# Reshaping a nanobody against the Eaa protein

Our target was the Eaa protein from Pseudomonadota: MATEDTTPQRTFIVPEGAYKELLYIVELHKQHGAPNRFETVDDLLDFILLSVADGSRRPGAWERGMLEQMGLIAECPAHHVYRSSYGKPSEDKSDA

The starting nanobody was: EVQLVESGGGLVQAGGSLRLSCVASGIKFRTALLAWYRQPPGNERDWVATIHYANIDYADSVKGRFTVSRDNAKNTLYLQMNSLEPEDTATYYCWDARNEIWGQGTLVTVSS

All the structures and binding effects here were predicted by computation, not measured in a laboratory.

## The binder's loops against the target's helices

The first variant made two swaps in the binder, Leu33→Ile and Glu100→Ile, with residues numbered sequentially along each chain. Leu33, in CDR1, rested on target Leu50 and Asp54, while Glu100, in CDR3, lay against target Tyr86 and hydrogen-bonded to its backbone. Predicted binding deteriorated versus the starting nanobody, which remained our working design, the best so far. No reliable bound structure emerged, so either swap could have been responsible.

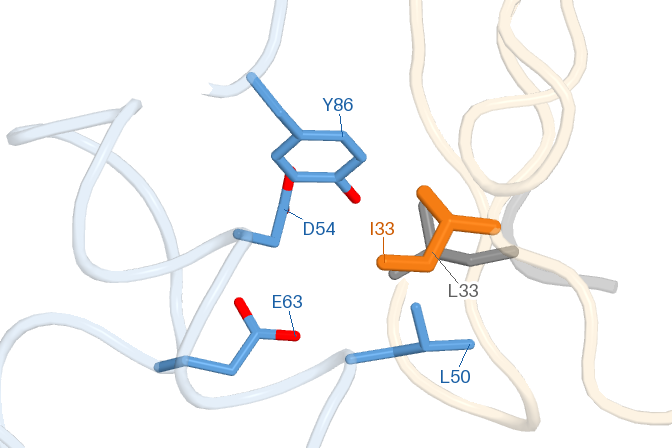
Leu33→Ile, with the old side chain gray, the new one orange, and target Leu50, Asp54, Glu63 and Tyr86 blue. Dashes in these pictures mark polar contacts in a single prediction; a bond that most other predictions lack is treated as absent in the text.

Next came Thr31→Val and Arg98→Lys. Thr31 in CDR1 only grazed target Asp43 and Asp46, while Arg98 in CDR3 formed a salt bridge with target Asp46 and leaned on Leu50. The binder with these swaps roughly matched the working design in predicted binding and was set aside. Val31 settled against target Asp43, and Lys98 kept the bridge without the Leu50 contact, suggesting that charge mattered most at position 98.

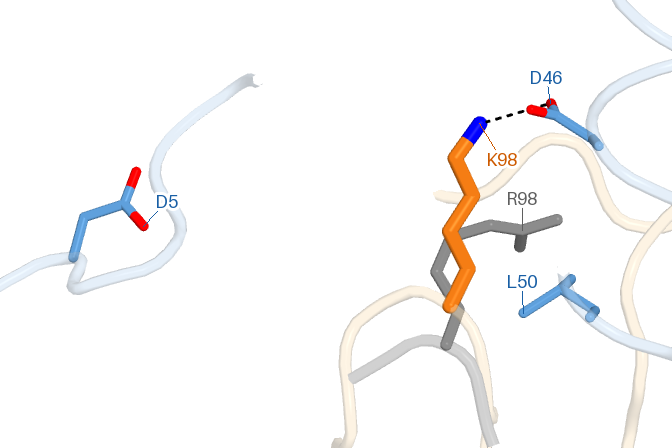
Arg98→Lys beside target Asp46 and Leu50.

Over in CDR2, Asn55→Arg was paired with Asp57→Tyr. Both original residues touched target Trp62, and Asn55 also hydrogen-bonded to target Asn36. Once the pair was introduced, the predicted interaction weakened. The binder could not be placed with confidence, so crowding by the larger side chains was only a guess.

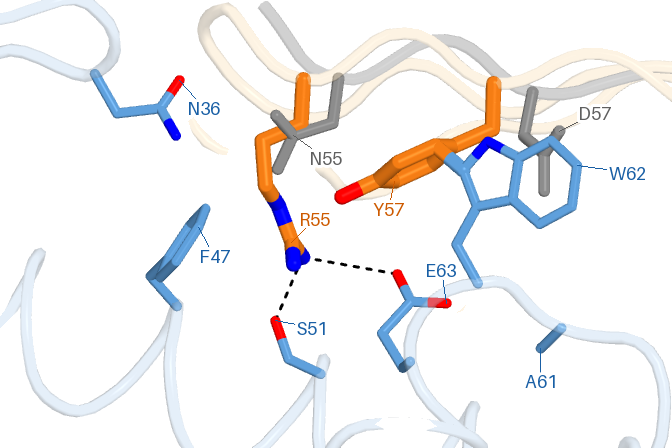
Asn55→Arg and Asp57→Tyr near target Asn36, Phe47 and Trp62.

Then came Leu33→Arg and His52→Phe. Leu33 sat on target Leu50 and Asp54, and His52, in CDR2, on target Phe47 and Leu50. Predicted binding improved, and this variant became the working design.

Phe52 kept the histidine's partners. Arg33 kept the leucine's and added salt bridges to target Asp54 and Glu63, though it came close to the target's positive Arg58. Arginine can lay its hydrocarbon stem on a leucine while its tip reaches acids, which plausibly explained the gain, but the two swaps were not tested separately. Nearby, binder Lys28 took over a bridge to target Asp43 from binder Arg30, which turned to target Glu39.

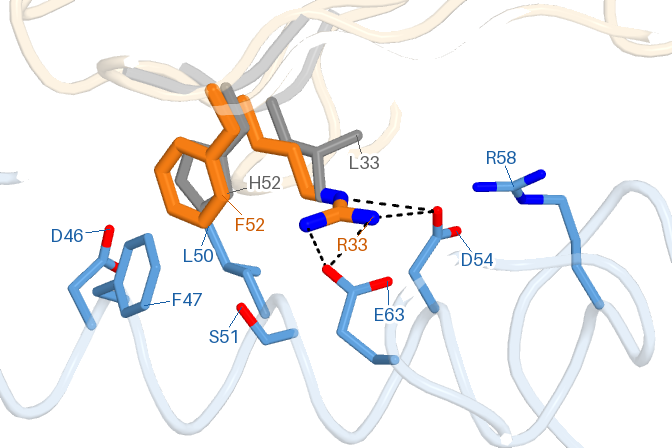
Leu33→Arg and His52→Phe among target Phe47, Leu50, Asp54, Arg58 and Glu63.

Arg98→Tyr, on its own, replaced the salt-bridge partner of target Asp46. The binder with this swap was predicted to underperform the working design by a wide margin, and it found no convincing position on the target. Recall that lysine had been tolerated here. The likely difference was that a neutral ring could not balance the aspartate's charge.

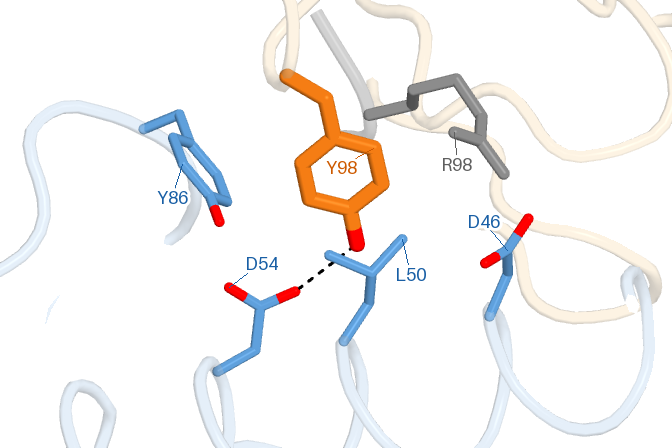
Arg98→Tyr near target Asp46, Leu50, Asp54 and Tyr86.

## The target's Asn36 loop and the neighbouring charges

The next variant combined Tyr53→Asn and Asp57→Ser in CDR2. Tyr53 lay across target Asn36, Phe38 and Phe47, while Asp57 touched target Trp62 and hydrogen-bonded to its backbone. Once these swaps were in, the modelled interaction weakened. Asn53 gave up Phe47 but hydrogen-bonded to target Asn36 and the backbone of Arg37, and Ser57 hardly reached Trp62. The lost contacts may have outweighed the new bonds.

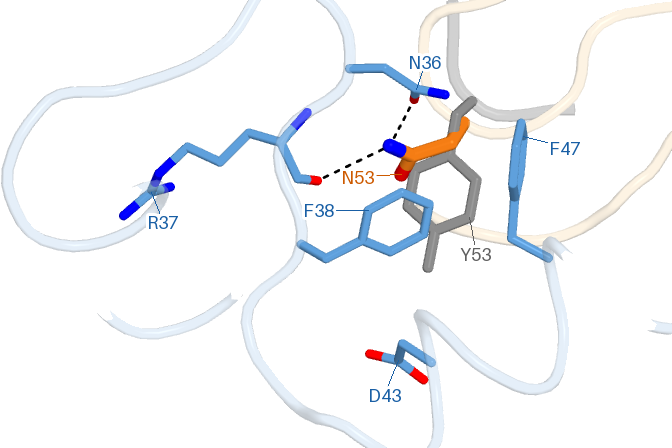
Tyr53→Asn beside target Asn36, Arg37, Phe38 and Phe47.

Thr50→Lys lengthened a CDR2 residue that only brushed target Asp54 and Arg58. Computed binding deteriorated versus the working design, even though Lys50 made a salt bridge to target Glu63. That acid already had binder Arg33 as a partner, and fitting a long, positive side chain near target Arg58 perhaps cost more than the bridge returned.

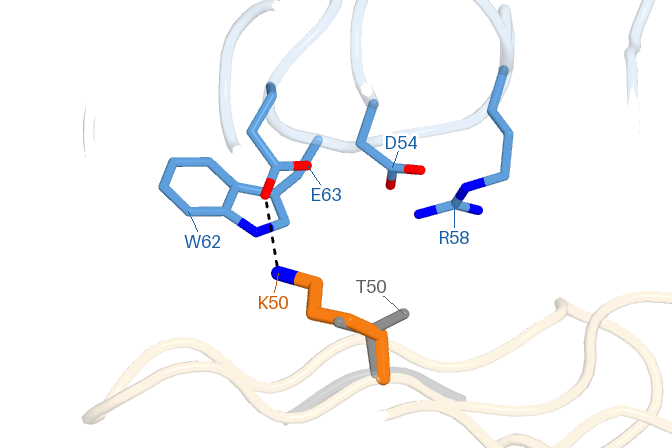
Thr50→Lys among target Asp54, Arg58, Trp62 and Glu63.

Tyr53→Ser and Arg98→Asn shortened two side chains, one covering target Asn36, Phe38 and Phe47, the other bridging to target Asp46. The binder with both fell far below the working design in predicted binding, and its placement was uncertain. Losing the charge at 98 was a reasonable suspect, although the missing ring at 53 could have contributed.

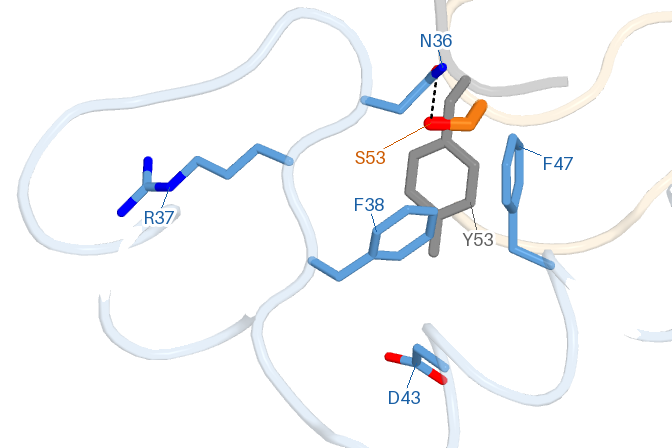
Tyr53→Ser near target Asn36, Phe38 and Phe47.

What about Arg33→Tyr with Glu100→Asp? Arg33 lay on target Leu50 and bridged to Asp54 and Glu63, while Glu100 rested on target Tyr86. Once these swaps were introduced, the predicted interaction weakened sharply. There was no dependable structure to inspect, but tyrosine could not have made those salt bridges, and the shorter aspartate might have fallen short of Tyr86.

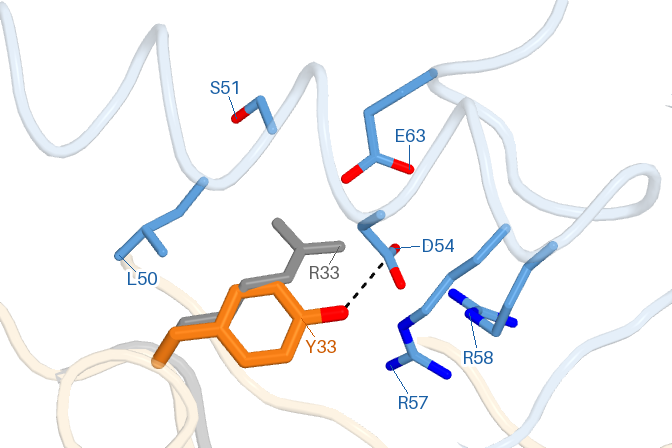
Arg33→Tyr near target Leu50, Asp54, Arg58 and Glu63.

Arg30→Lys and Arg98→Leu changed the salt-bridge partners of target Glu39 and Asp46, respectively. Predicted binding deteriorated greatly versus the working design, with no clear binding geometry. Since position 30 stayed positive, suspicion fell mainly on position 98, where a hydrophobic side chain offered an acid little.

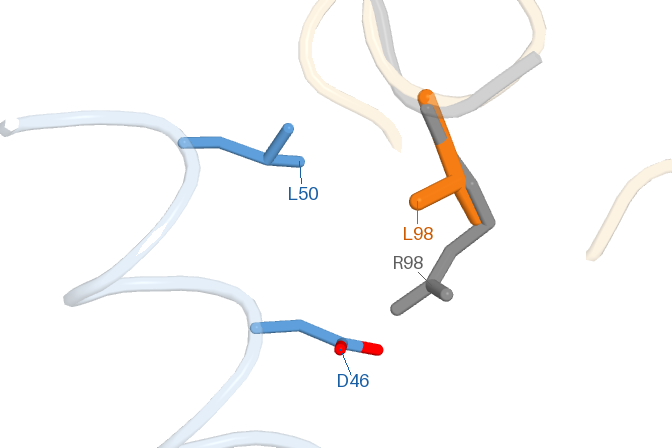
Arg98→Leu beside target Asp46 and Leu50.

Tyr53→Phe removed the hydroxyl from the ring lying on target Asn36, Phe38 and Phe47. The binder with this swap was predicted to underperform the working design. Phe53 touched the same residues, so the contacts did not explain the loss. Possibly this partly polar site preferred a side chain capable of hydrogen bonding.

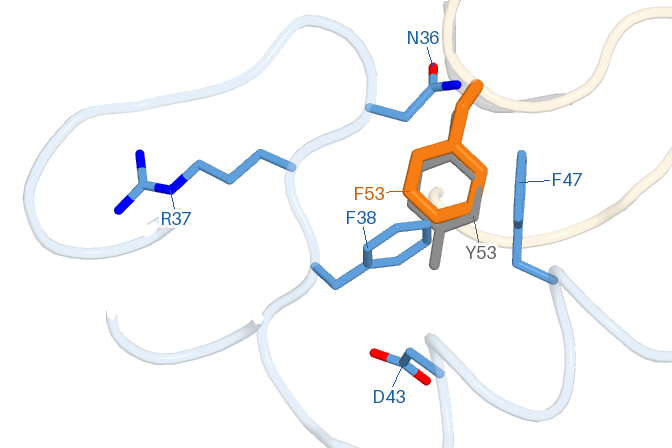
Tyr53→Phe with target Asn36, Arg37, Phe38 and Phe47.

Arg33→Glu came together with Ala97→Ile. Arg33 paired with target Asp54 and Glu63, while Ala97 in CDR3 made only glancing contact with target Leu50 and Tyr86. Once both were swapped, the computed interaction weakened severely, leaving no trustworthy model of the complex. A glutamate facing those acids would probably have been repelled, though the added bulk at 97 could also have hurt.

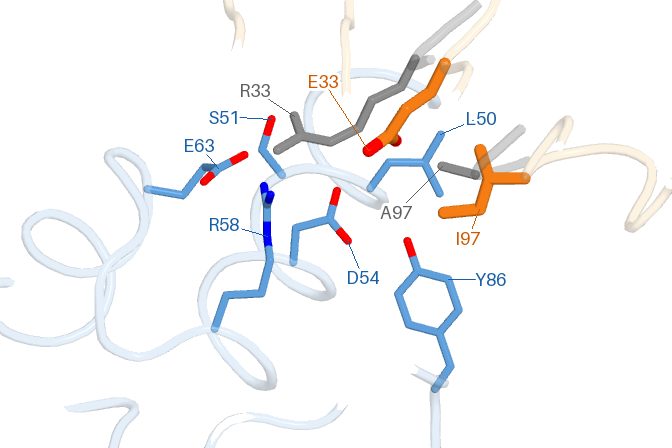
Arg33→Glu and Ala97→Ile near target Leu50, Asp54, Glu63 and Tyr86.

Tyr53→Trp enlarged the ring that met target Asn36, Phe38 and Phe47. Predicted binding held about steady, and the working design kept its tyrosine. Trp53 retained those partners and reached target Asp43, while CDR3 gained hydrogen bonds to target Tyr86. However, binder Lys28 and Arg30 lost their salt bridges, so gains and losses may have cancelled.

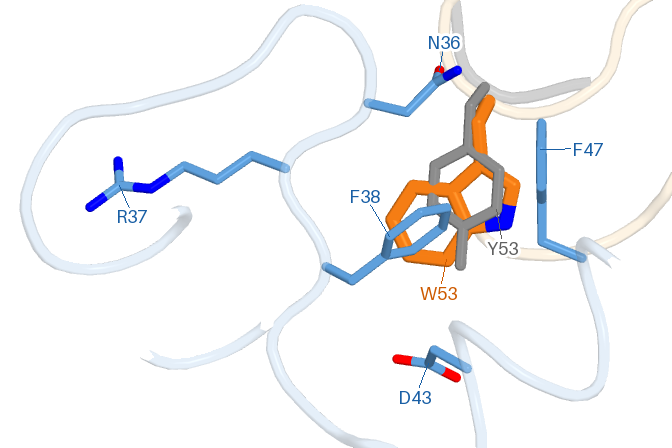
Tyr53→Trp beside target Asn36, Phe38, Asp43 and Phe47.

Back in CDR1, we had Thr31→Asp and Arg33→Gly. Thr31 skimmed target Asp43 and Asp46, and Arg33 engaged target Leu50, Asp54 and Glu63. The binder with these swaps underperformed the working design in the predictions. Neither new residue held a stable contact. Removing the arginine's packing and bridges was a likely cost, and placing an aspartate near the target's acids may have been another.

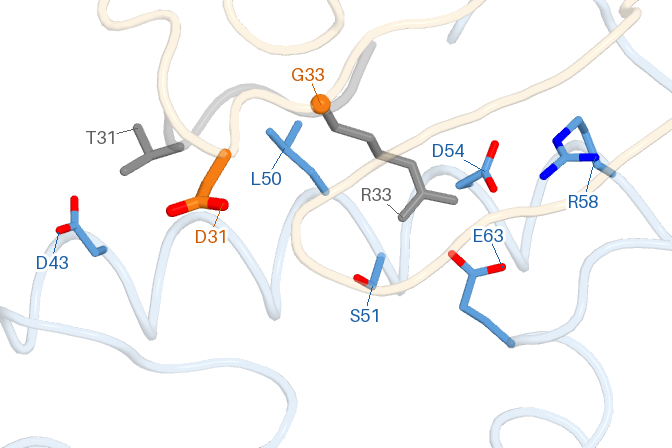
Thr31→Asp and Arg33→Gly near target Asp43, Leu50, Asp54 and Glu63.

The next variant joined Phe52→His, a return to the starting residue, with Tyr53→Asn. Phe52 pressed on target Phe47 and Leu50, and Tyr53 on target Asn36, Phe38 and Phe47. Once these swaps were introduced, the predicted interaction strengthened, and both entered the working design.

His52 kept the same partners, while Asn53 hydrogen-bonded to target Asn36 and the backbone of Arg37. An amide can both donate and accept hydrogen bonds, which may have suited this loop. Elsewhere, binder Thr50 gained a hydrogen bond to target Arg58, while binder Asn55 and Asp57 lost theirs. Notice that Asn53 had made the same bonds alongside Ser57 and Phe52, in a variant that fared worse. The outcome seemed to depend on its neighbours, so neither swap could take sole credit.

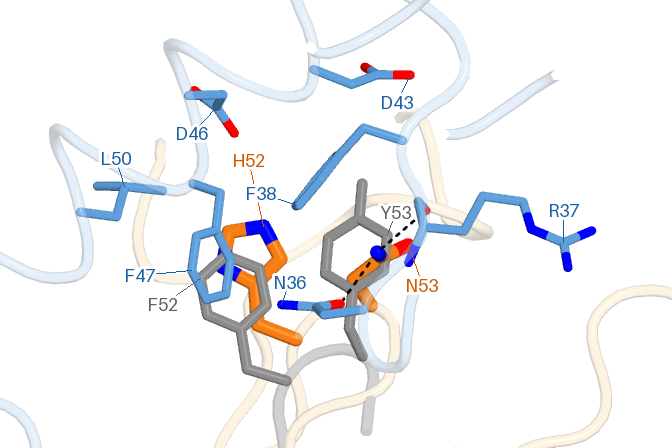
Phe52→His and Tyr53→Asn with target Asn36, Arg37, Phe38, Phe47 and Leu50.

## Around target Tyr86, Arg58 and Phe47

In CDR3, Trp95→Phe trimmed a ring that rested on target Tyr86. Predicted binding improved over the working design, and the swap was carried forward. Phe95 still met Tyr86, and binder His52 lost its contact with target Leu50. This gain belonged to a single swap, yet no new contact accounted for it. The smaller ring may simply have fitted more easily.

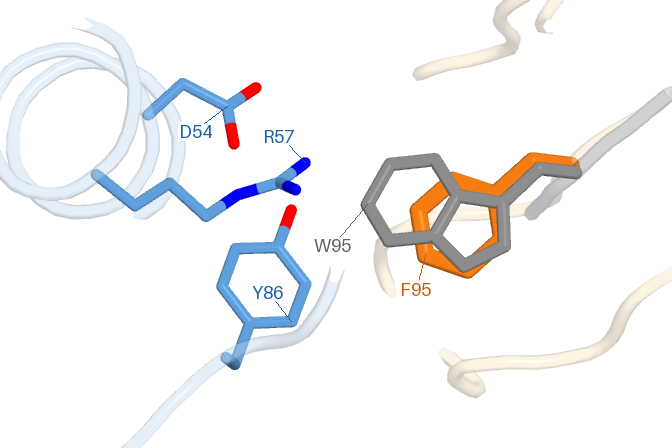
Trp95→Phe near target Asp54, Arg57 and Tyr86.

Then came Thr31→Asn and Thr50→Ile. By this point Thr31 sat against target Asp43, and Thr50 hydrogen-bonded to target Arg58. The binder with this pair was predicted to underperform the working design badly. Asn31 still touched Asp43, but Ile50 met Arg58 without a hydrogen bond. Binder Asn53 also lost its bond to target Asn36, and contacts around target Tyr82 rearranged. Together with the lysine result, this suggested that position 50 preferred something small and polar, although Asn31 could not be cleared.

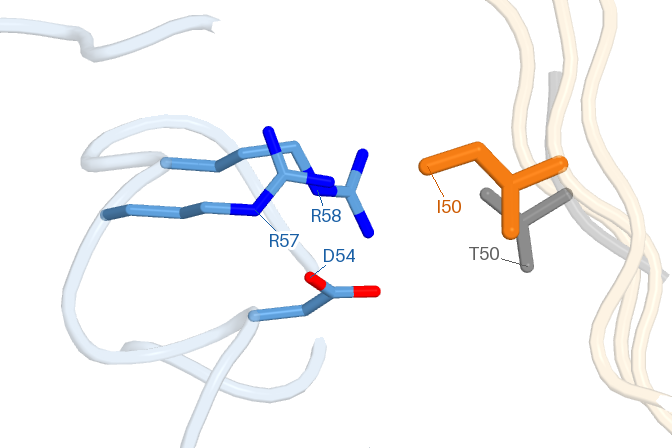
Thr50→Ile beside target Asp54, Arg57 and Arg58.

His52→Trp and Asn55→Val changed two CDR2 residues that both leaned on target Phe47. Once they were swapped, the modelled interaction weakened greatly. Trp52 stayed on Phe47, Val55 scarcely reached the target, and binder Ala97 came away from target Leu50. The larger ring may have nudged the binder out of place, but these modest contact changes did not fully explain so large a loss.

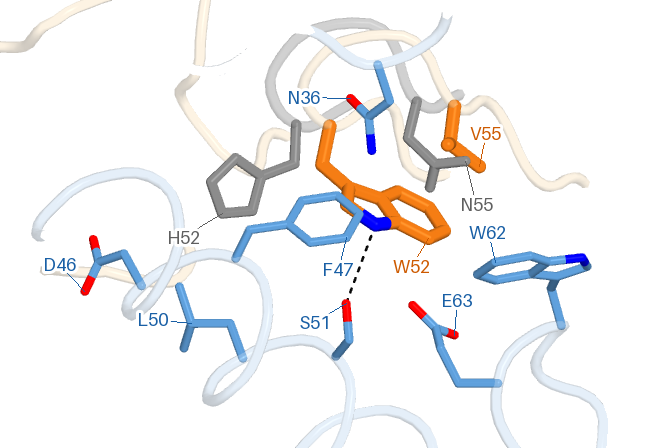
His52→Trp and Asn55→Val among target Asn36, Phe47, Leu50 and Trp62.

Arg33→Leu, another return to a starting residue, was paired with Asn53→Glu. Arg33 lay on target Leu50, bridged to Asp54 and Glu63, and now hydrogen-bonded to Ser51. Asn53 bonded to target Asn36 and the Arg37 backbone and touched Phe38. Predicted binding deteriorated steeply versus the working design, and no credible arrangement of the complex emerged. Leucine could not supply arginine's polar contacts, and a charged glutamate could not donate hydrogen bonds as asparagine does, so both may have contributed.

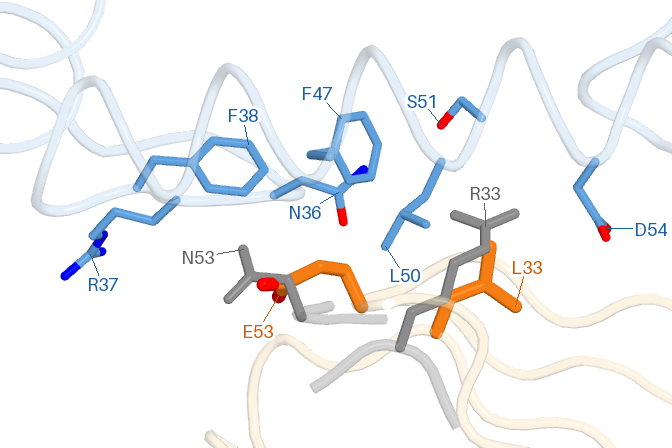
Arg33→Leu and Asn53→Glu near target Asn36, Arg37, Leu50, Ser51 and Asp54.

## The interface as a whole

The best design overall carried Leu33→Arg, Tyr53→Asn and Trp95→Phe: EVQLVESGGGLVQAGGSLRLSCVASGIKFRTARLAWYRQPPGNERDWVATIHNANIDYADSVKGRFTVSRDNAKNTLYLQMNSLEPEDTATYYCFDARNEIWGQGTLVTVSS

It was predicted to bind far better than the starting nanobody, with moderate confidence in the modelled interface.

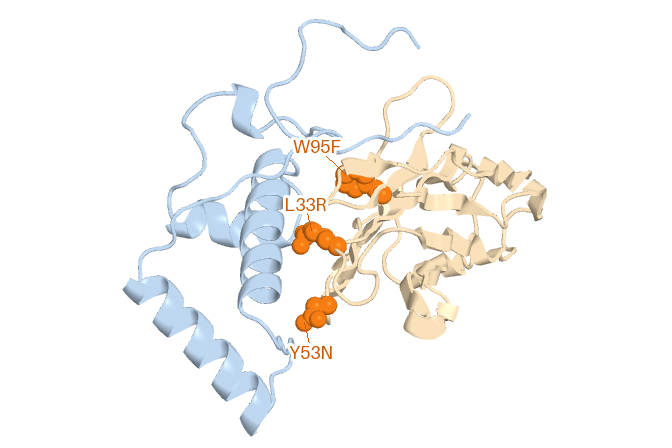
The whole final complex, with the target pale blue, the binder pale orange and the side chains that differ from the start as orange spheres.

So what did this target want from a binder? The predictions favored positive side chains facing its helical acids: arginine at binder position 33 for target Asp54 and Glu63, and arginine, or probably lysine, at 98 for target Asp46. Binder Lys28 added a bridge to target Asp43.

In CDR2, they favored modestly sized polar residues: Thr50 bonding to target Arg58, and His52 on target Phe47 together with Asn53 at the target's Asn36 loop, with binder Asn55 and Asp57 left in place. Against target Tyr86, they preferred phenylalanine to tryptophan at 95, accompanied by binder Ala97 and Glu100. The binder's framework also took part, with Tyr37 meeting target Arg57 and Trp47 meeting target Arg58 and Tyr82, though neither was varied.

The predictions argued most directly against tyrosine at 98, lysine at 50 and phenylalanine at 53. From paired swaps, and so less certainly, they also discouraged other neutral residues at 98, giving up Arg33, and putting greasier or bulkier side chains at 50, 55 and 57 or tryptophan at 52.